# A minibinder against a Steinernema C6 domain-containing protein

The target was a C6 domain-containing protein from Steinernema.

Target sequence: MEAPSSFIFETLCYHNTSLSSLRTCELCADTIMKIVELPLRKEIEVDEVMMGPEGCLQRRIGCNGAPNPTQTGLEWNMGAAGFTIGEPAMVEVELNCNELSQWVLTMENVKIPITSVSCFAG

Starting binder sequence: MKKKAVITVSMNESEDKVIVQVLLELDDKAYFSKEIYPKDDESDSVDLTFEIDGKEYILEVPKSAGNEISDGELDEEKGTIILIGKIIR

Predicted structure:
């Protein structure tokens, strides 16, 4: 690998480009564990990352409890962060990426970092 | 017949109210209940209501409880749900 005299110039261009424009809320990775090995669990069927209106990532997570659930919902952090209850057959929730690069659920106006999710239906 | 209660205790944003959520797993069915009470409420417990097969059951959650998972038992005669002890998933 050659390091021509333009190495300093290339380093300056890289240093002055996209790094200063990236927010930490654009850097959330796929860090949410999907848990299926508990009773009454269904696969997460909706998992979509998109850019939100404020320029931070958003993630839509959901599942379908069909064919015959009495209740479908999402369990967060093995129950430690509570539950989102949906319609009998369907639940979807939007998470936001915060300035600490964490996926955050807002519940009762409280922002809670999420590390796992499971879909329950029964 | 296994009955498991997953209990979550948290606060609202203003930290003046306590939020208790319970997912009750009964064999092949799931039931959910939530209650919110003032932090300075003087009662020792909060009652959560579940409807199971058309009948109402009351689960009494001590206000000393935290995030935990407990075995449970239905008392059909009294219409109550009894927490038996903490378990590990």
């Amino acid at each position: 690998m050659e390091a021509p005299s333009s190495f300093i110039f290339e380093t300056l261009c890289y240093h002055n480009t996209s790094l200063s424009s990236l927010r930490t809320c654009e850097l959330c990775a796929d860090t949410i564990m999907k848990i299926v090995e508990l009773p009454l669990r269904k696969e997460i069927e909706v998992d979509e990352v998109m850019m939100g209106p404020e320029g931070c990532l958003q993630r839509r997570i959901g599942c379908n409890g069909a064919p015959n659930p009495t209740q479908t919902g999402l369990e967060w952090n093995m129950g430690a962060a509570g539950f989102t209850i949906g319609e009998p057959a369907m639940v979807e929730v939007e998470l936001n990426c915060n300035e600490l690069s964490q996926w955050v659920l807002t519940m009762e106006n409280v922002k809670i970092p999420i590390t796992s999710v499971s879909c329950f239906a029964g | 017949m296994k009955k498991k209660a997953v209990i979550t205790v948290s606060m609202n944003e203003s930290e003046d109210k306590v939020i208790v959520q319970v997912l009750l797993e009964l064999d092949d069915k799931a039931y959910f209940s939530k209650e919110i009470y003032p932090k300075d409420d003087e009662s020792d417990s909060v009652d959560l209501t579940f409807e199971i097969d058309g009948k109402e059951y009351i689960l009494e959650v001590p206000k000393s409880a935290g995030n935990e998972i407990s075995d449970g038992e239905l008392d059909e005669e009294k219409g109550t749900i009894i927490l038996i002890g903490k378990i590990i998933r």

Every structure and every effect on binding described here was a computational judgement, drawn from a predicted interface and not from measurement.

Trial 1. P38→D in the binder, compared with the starting design, produced looser predicted binding. Neither residue made steady contact with the target from this third-strand position. Elsewhere, binder Q21 lost its hydrogen bond to the backbone of target F83, and binder R89 left target L38, suggesting an indirect effect.

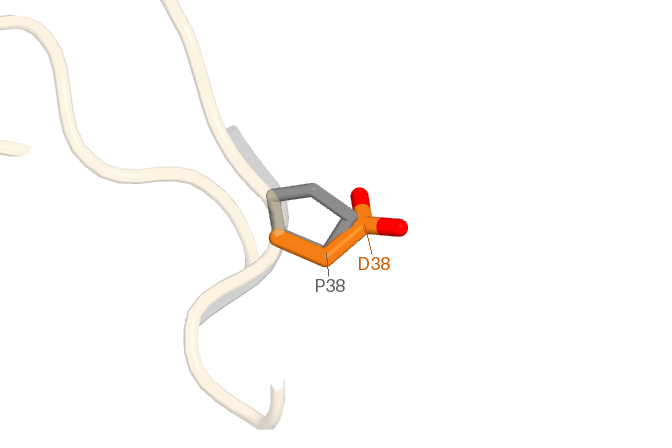
Binder P38→D, with the old side chain gray and the new one orange; target residues, blue in the close-ups, are too distant to appear here. These views use one predicted model apiece and draw its polar contacts as dashes; the text follows the consensus of the predictions, so the two can differ.

Trial 2. On this prediction, V6→Y and F32→I together would make binding much weaker. Binder V6 had rested against target F83, and binder F32 against target Q71, F83 and I85. The variant could not be placed reliably on the target. Disturbed packing around F83 was a plausible cause, but neither replacement could be blamed alone.

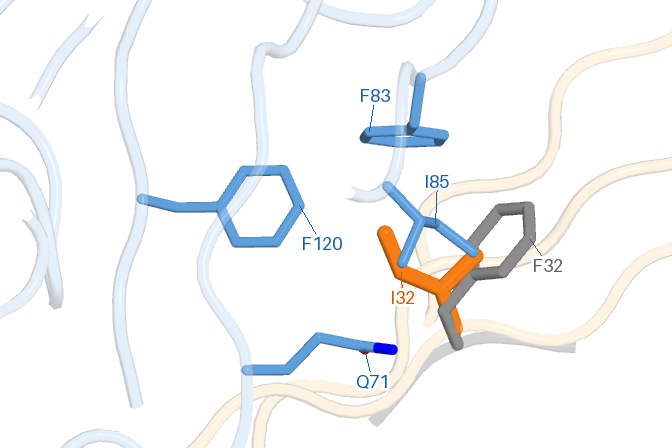
Binder F32→I beside target Q71, F83, I85 and F120.

Trial 3. The K34→R variant was predicted to leave the binder far less able to bind the target. On the third strand, K34 had formed a salt bridge with target E108; with arginine, no dependable binding arrangement emerged. Since the charge was preserved, the larger, flatter end of arginine may have fitted poorly.

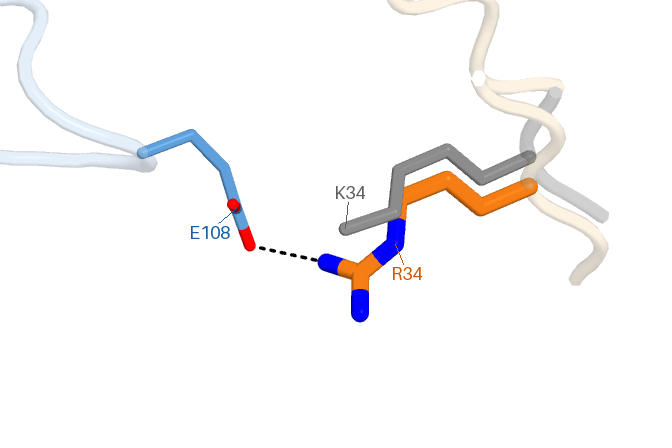
Binder K34→R beside target E108.

Trial 4. V6→I, compared with the running best, produced tighter predicted binding. Both side chains lay against target F83 from the binder's first strand. Isoleucine's extra carbon may have filled the space beside the ring more fully, although no new contact appeared. The replacement was carried forward.

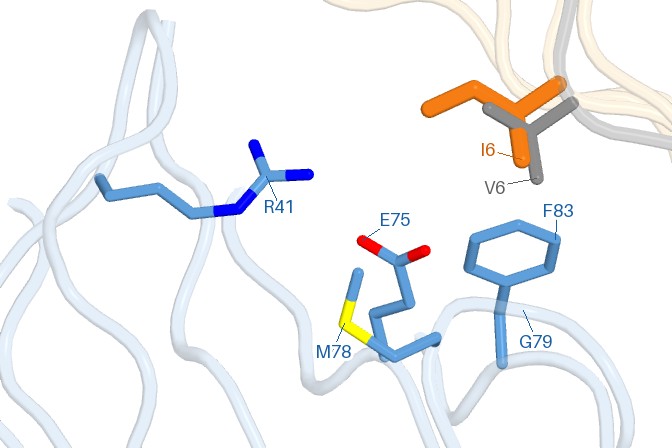
Binder V6→I among target R41, E75, M78, G79 and F83.

Trial 5. On this prediction, L23→I would make binding much weaker. From the binder's second strand, L23 had touched the rings of target F83 and F120, whereas the variant's placement was uncertain. Isoleucine branches closer to the backbone than leucine, so the likely fault was one of shape.

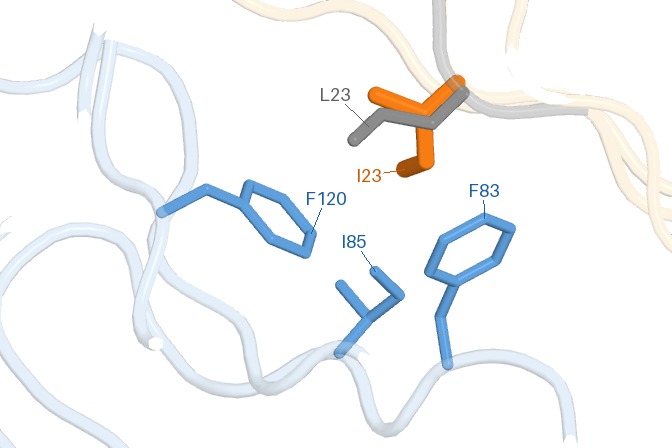
Binder L23→I beside target F83, I85 and F120.

Trial 6. The L23→E variant was expected to be far less able to bind the target. It gave up the leucine that met target F83 and F120, and yielded no reliable complex. A carboxylate would probably be costly to bury against those rings, especially with the target's acidic E75 nearby.

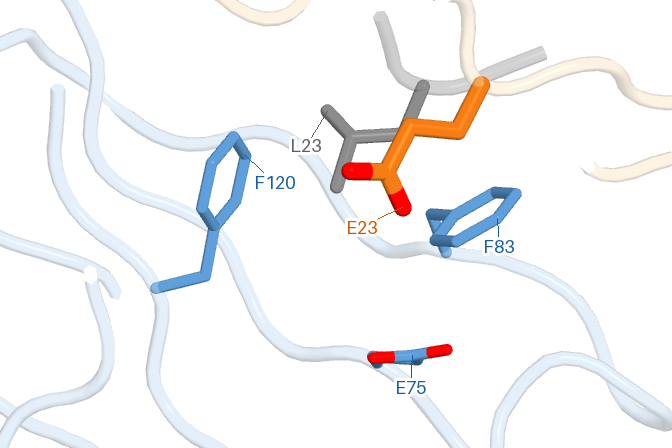
Binder L23→E beside target E75, F83 and F120.

Trial 7. I6→Y, set against the running best, produced looser predicted binding. Isoleucine had packed against target F83, while tyrosine only grazed target L38, P39, R41 and F83. Binder E25 gained contact with target P39 but lost its salt bridge to R41, and binder R89 drew away from target L38 and R41. The bulky ring appeared to disturb its neighbours without settling in.

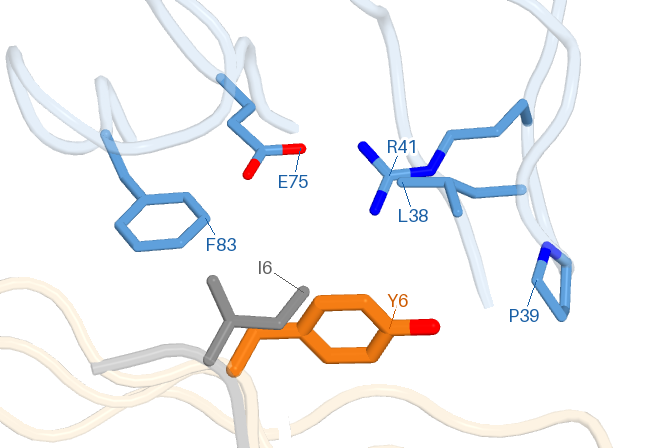
Binder I6→Y among target L38, P39, R41, E75 and F83.

Trial 8. On this prediction, A30→F would make binding stronger. The third-strand alanine had scarcely reached the target, but phenylalanine lay against target L40, Q71, F120, A121 and G122. Binder D28 also met target L40, although binder E25 lost its salt bridge to target R41. The ring seemed to cover an underused, largely nonpolar patch, and it was kept.

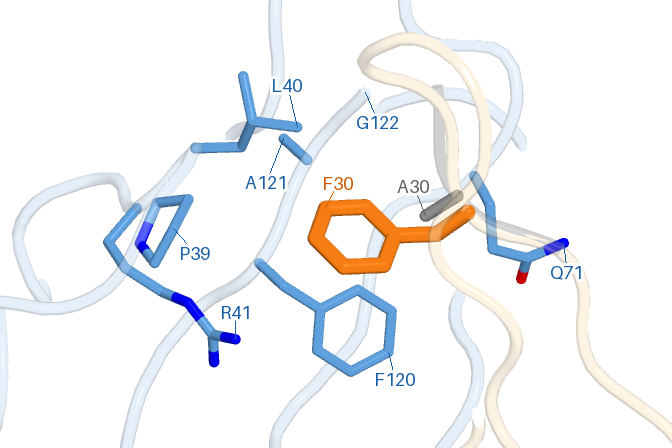
Binder A30→F among target L40, Q71, F120, A121 and G122.

Trial 9. The F32→M variant was predicted to be far less able to bind. Binder F32 had rested on target F83 and I85, and with methionine the binder found no convincing position. A flexible hydrophobic chain was apparently a poor substitute for a broad, rigid ring.

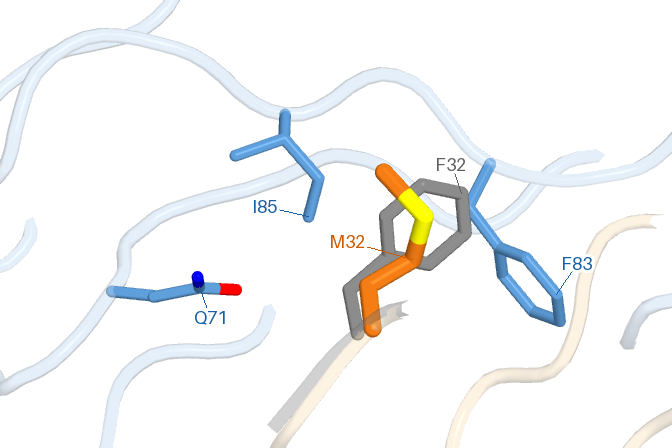
Binder F32→M beside target Q71, F83 and I85.

Trial 10. M11→I and L23→R together produced tighter predicted binding than the running best. Binder position 11, on the first strand, exchanged a glancing contact with target V110 for one with A80. Binder R23 still lay against target F83 and F120 and added a salt bridge to E75, though close to the like charge of target R41. Binder S10 gained hydrogen bonds to the target backbone at G79 and G82, while binder T8 left those residues for F83, which binder I6 released. Both replacements were carried forward, their separate effects unresolved by this trial.

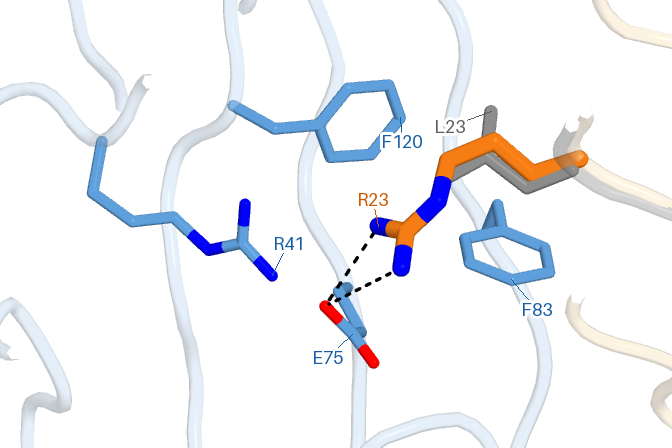
Binder L23→R among target R41, E75, F83 and F120.

Trial 11. On this prediction, Q21→P would make binding much weaker. The second-strand glutamine had hydrogen-bonded to the backbone of target F83 and packed against F83 and M107. Proline only brushed target G82 and F83, and binder N12 lost its hydrogen bond to the backbone of target A80. Proline cannot donate a hydrogen bond, and it may also have distorted the strand.

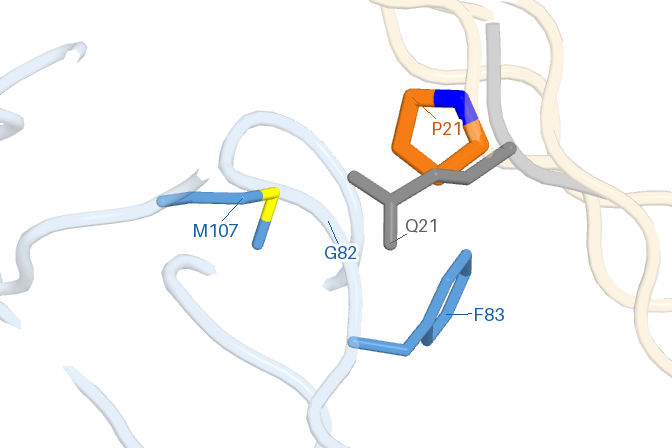
Binder Q21→P beside target G82, F83 and M107.

Trial 12. The F30→V variant was expected to leave the binder far less able to bind. Phenylalanine had spanned target L40, F120, A121 and G122, whereas valine reached only Q71 and F120. Binder D28 also parted from target L40. Valine was presumably too short to cover the patch.

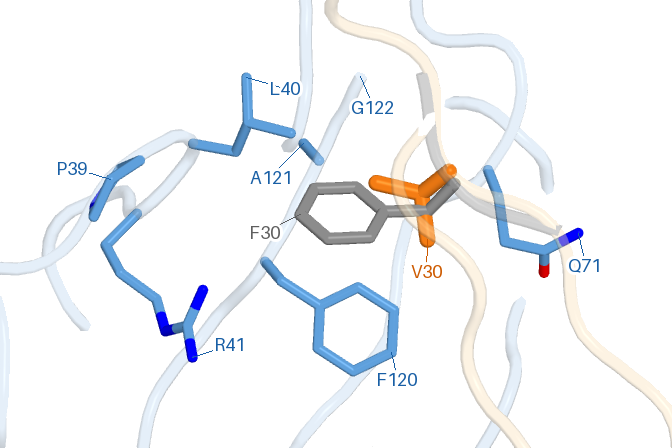
Binder F30→V among target L40, Q71, F120, A121 and G122.

Trial 13. E25→R, compared with the running best, produced roughly equivalent predicted binding. The second-strand glutamate had only skimmed P39 and L40 in a target loop, and arginine settled against both. Closer contact and a reversed charge brought no clear net benefit, so E25 stayed.

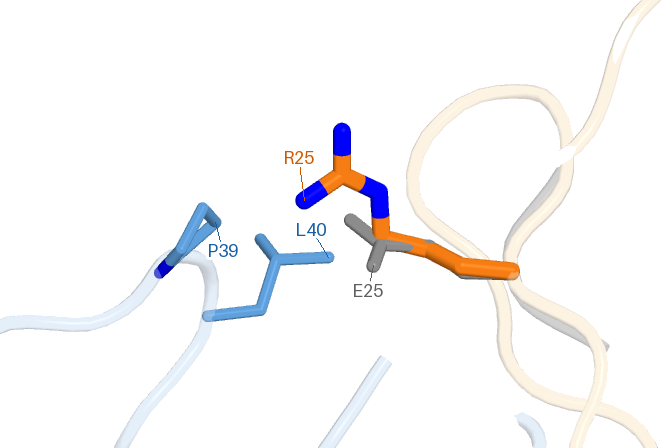
Binder E25→R beside target P39 and L40.

Trial 14. On this prediction, E13→K would make binding little different. Either residue made only marginal contact with target V110 from the binder's first strand, which probably explained the indifference to charge. The running best was unchanged.

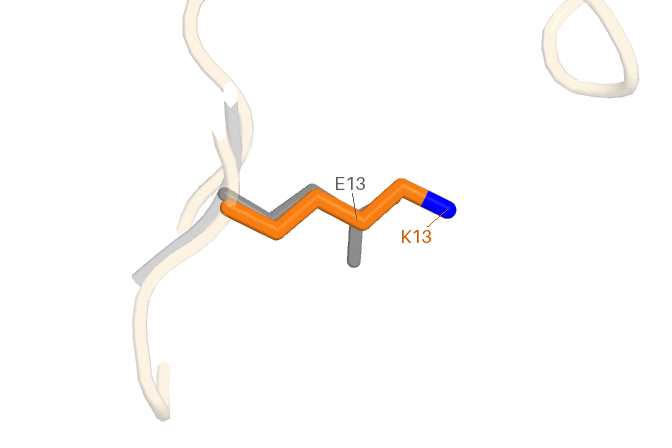
Binder E13→K, with no target residue near enough to be drawn.

Trial 15. The F30→A variant was predicted to be far less able to bind. Alanine retained target F120 but gave up L40, A121 and G122. Binder Q21 also lost target M107, and binder D28 lost target L40. The reversal supported the inference that position 30 needed a large side chain.

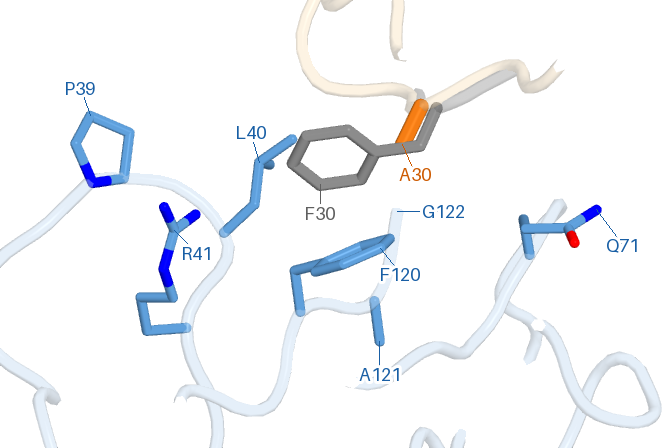
Binder F30→A among target L40, Q71, F120, A121 and G122.

Trial 16. R23→L, compared with the running best, produced tighter predicted binding. Leucine kept the packing against target F83 and F120, shedding both the salt bridge to E75 and the like-charge approach to R41. The bridge had perhaps not repaid the cost of a charge in that setting. Leucine was kept, leaving M11→I as the only difference from the design of trial 8. The advance over that design therefore belonged to I11, although its slight contact did not explain why.

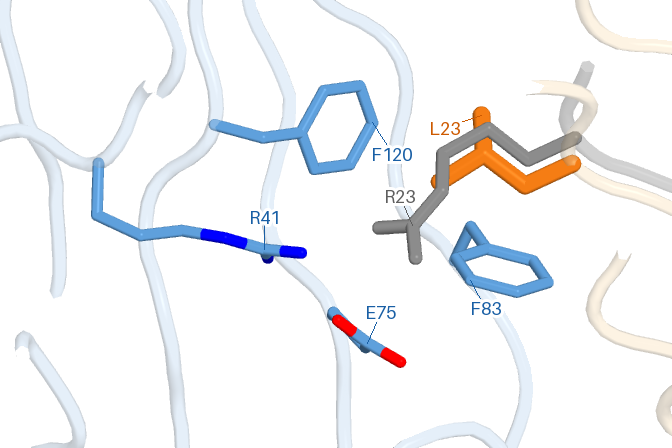
Binder R23→L among target R41, E75, F83 and F120.

Trial 17. On this prediction, K17→R would leave binding about the same. The second-strand lysine had lain against target E108 and hydrogen-bonded to its backbone, while arginine only grazed E108 and N109. A new contact between binder S14 and target V110 may have offset the loss. K17 was retained.

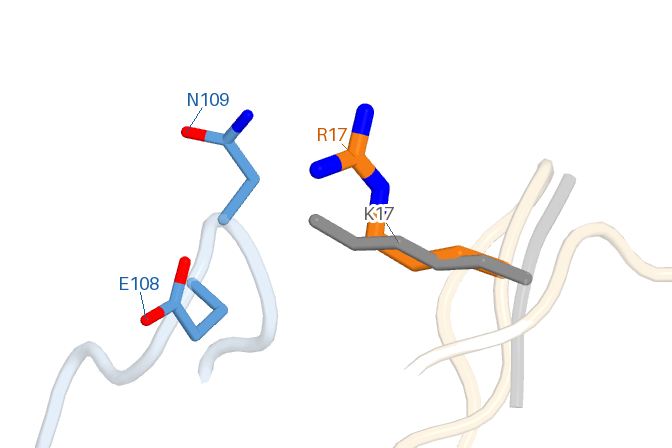
Binder K17→R beside target E108 and N109.

Trial 18. The variant with N12→L and L83→I was expected to be about as able to bind as the running best. At binder position 12, leucine kept target I112 and traded a hydrogen bond to the backbone of A80 for packing against A81 and M107. Binder S10 also lost its bond to A80, and binder I19 left target V110. Binder position 83 made no steady target contact with either side chain. Added packing may have balanced the losses, and neither replacement was kept.

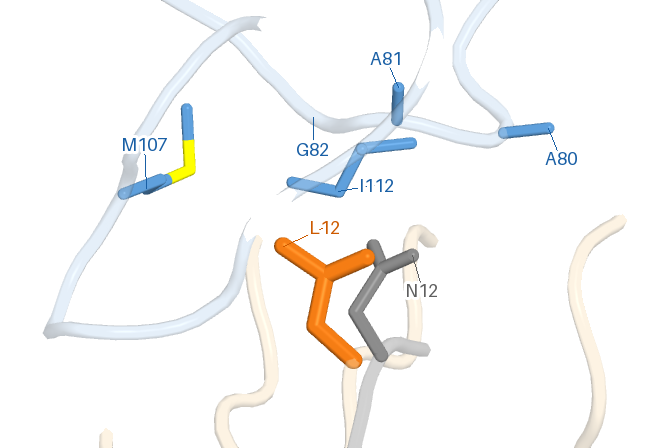
Binder N12→L among target A80, A81, G82, M107 and I112.

Trial 19. F32→Y, compared with the running best, produced nearly equivalent predicted binding. Tyrosine preserved the contacts with target F83 and I85, and binder F30 gained one with target Q71. The shared aromatic ring appeared to be what mattered, and F32 remained.

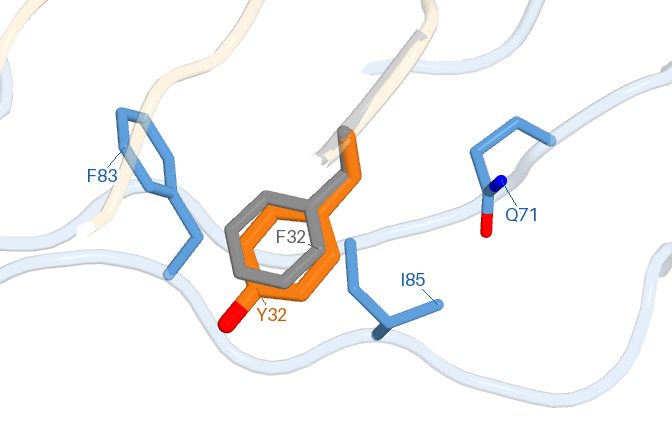
Binder F32→Y beside target Q71, F83 and I85.

The best design overall came from trial 16. It carried V6→I, M11→I and A30→F, and was predicted to bind far better than the starting design, with a confidently modelled interface.

Final binder sequence: MKKKAIITVSINESEDKVIVQVLLELDDKFYFSKEIYPKDDESDSVDLTFEIDGKEYILEVPKSAGNEISDGELDEEKGTIILIGKIIR

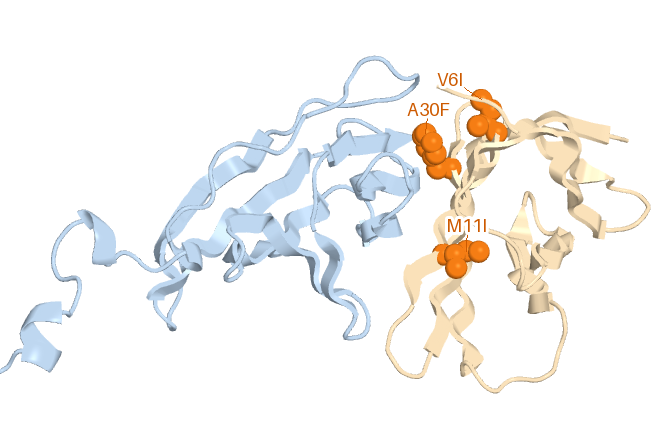
The final complex, with the target pale blue, the binder pale orange and the side chains from V6→I, M11→I and A30→F as orange spheres.

The predictions favored well-fitted hydrophobic side chains around target F83 and F120. On the binder, that meant leucine at 23 against both rings, phenylalanine or tyrosine at 32 against target F83 and I85, and phenylalanine at 30 across target L40 and F120 to G122. Isoleucine was preferred at binder positions 6 and 11, although neither made firm target contact in the final model.

Around this core, the favored design used polar side chains: binder S10, N12 and Q21 hydrogen-bonded to the target backbone between G79 and F83, while binder K17 and K34 engaged the backbone and charge of target E108. Leucine at 12, arginine at 17 and charge reversals at 13 and 25 were tolerated without clear gain. The predictions argued against small side chains at 30, methionine at 32, isoleucine or a charged residue at 23, tyrosine at 6, proline at 21, arginine at 34 and aspartate at 38.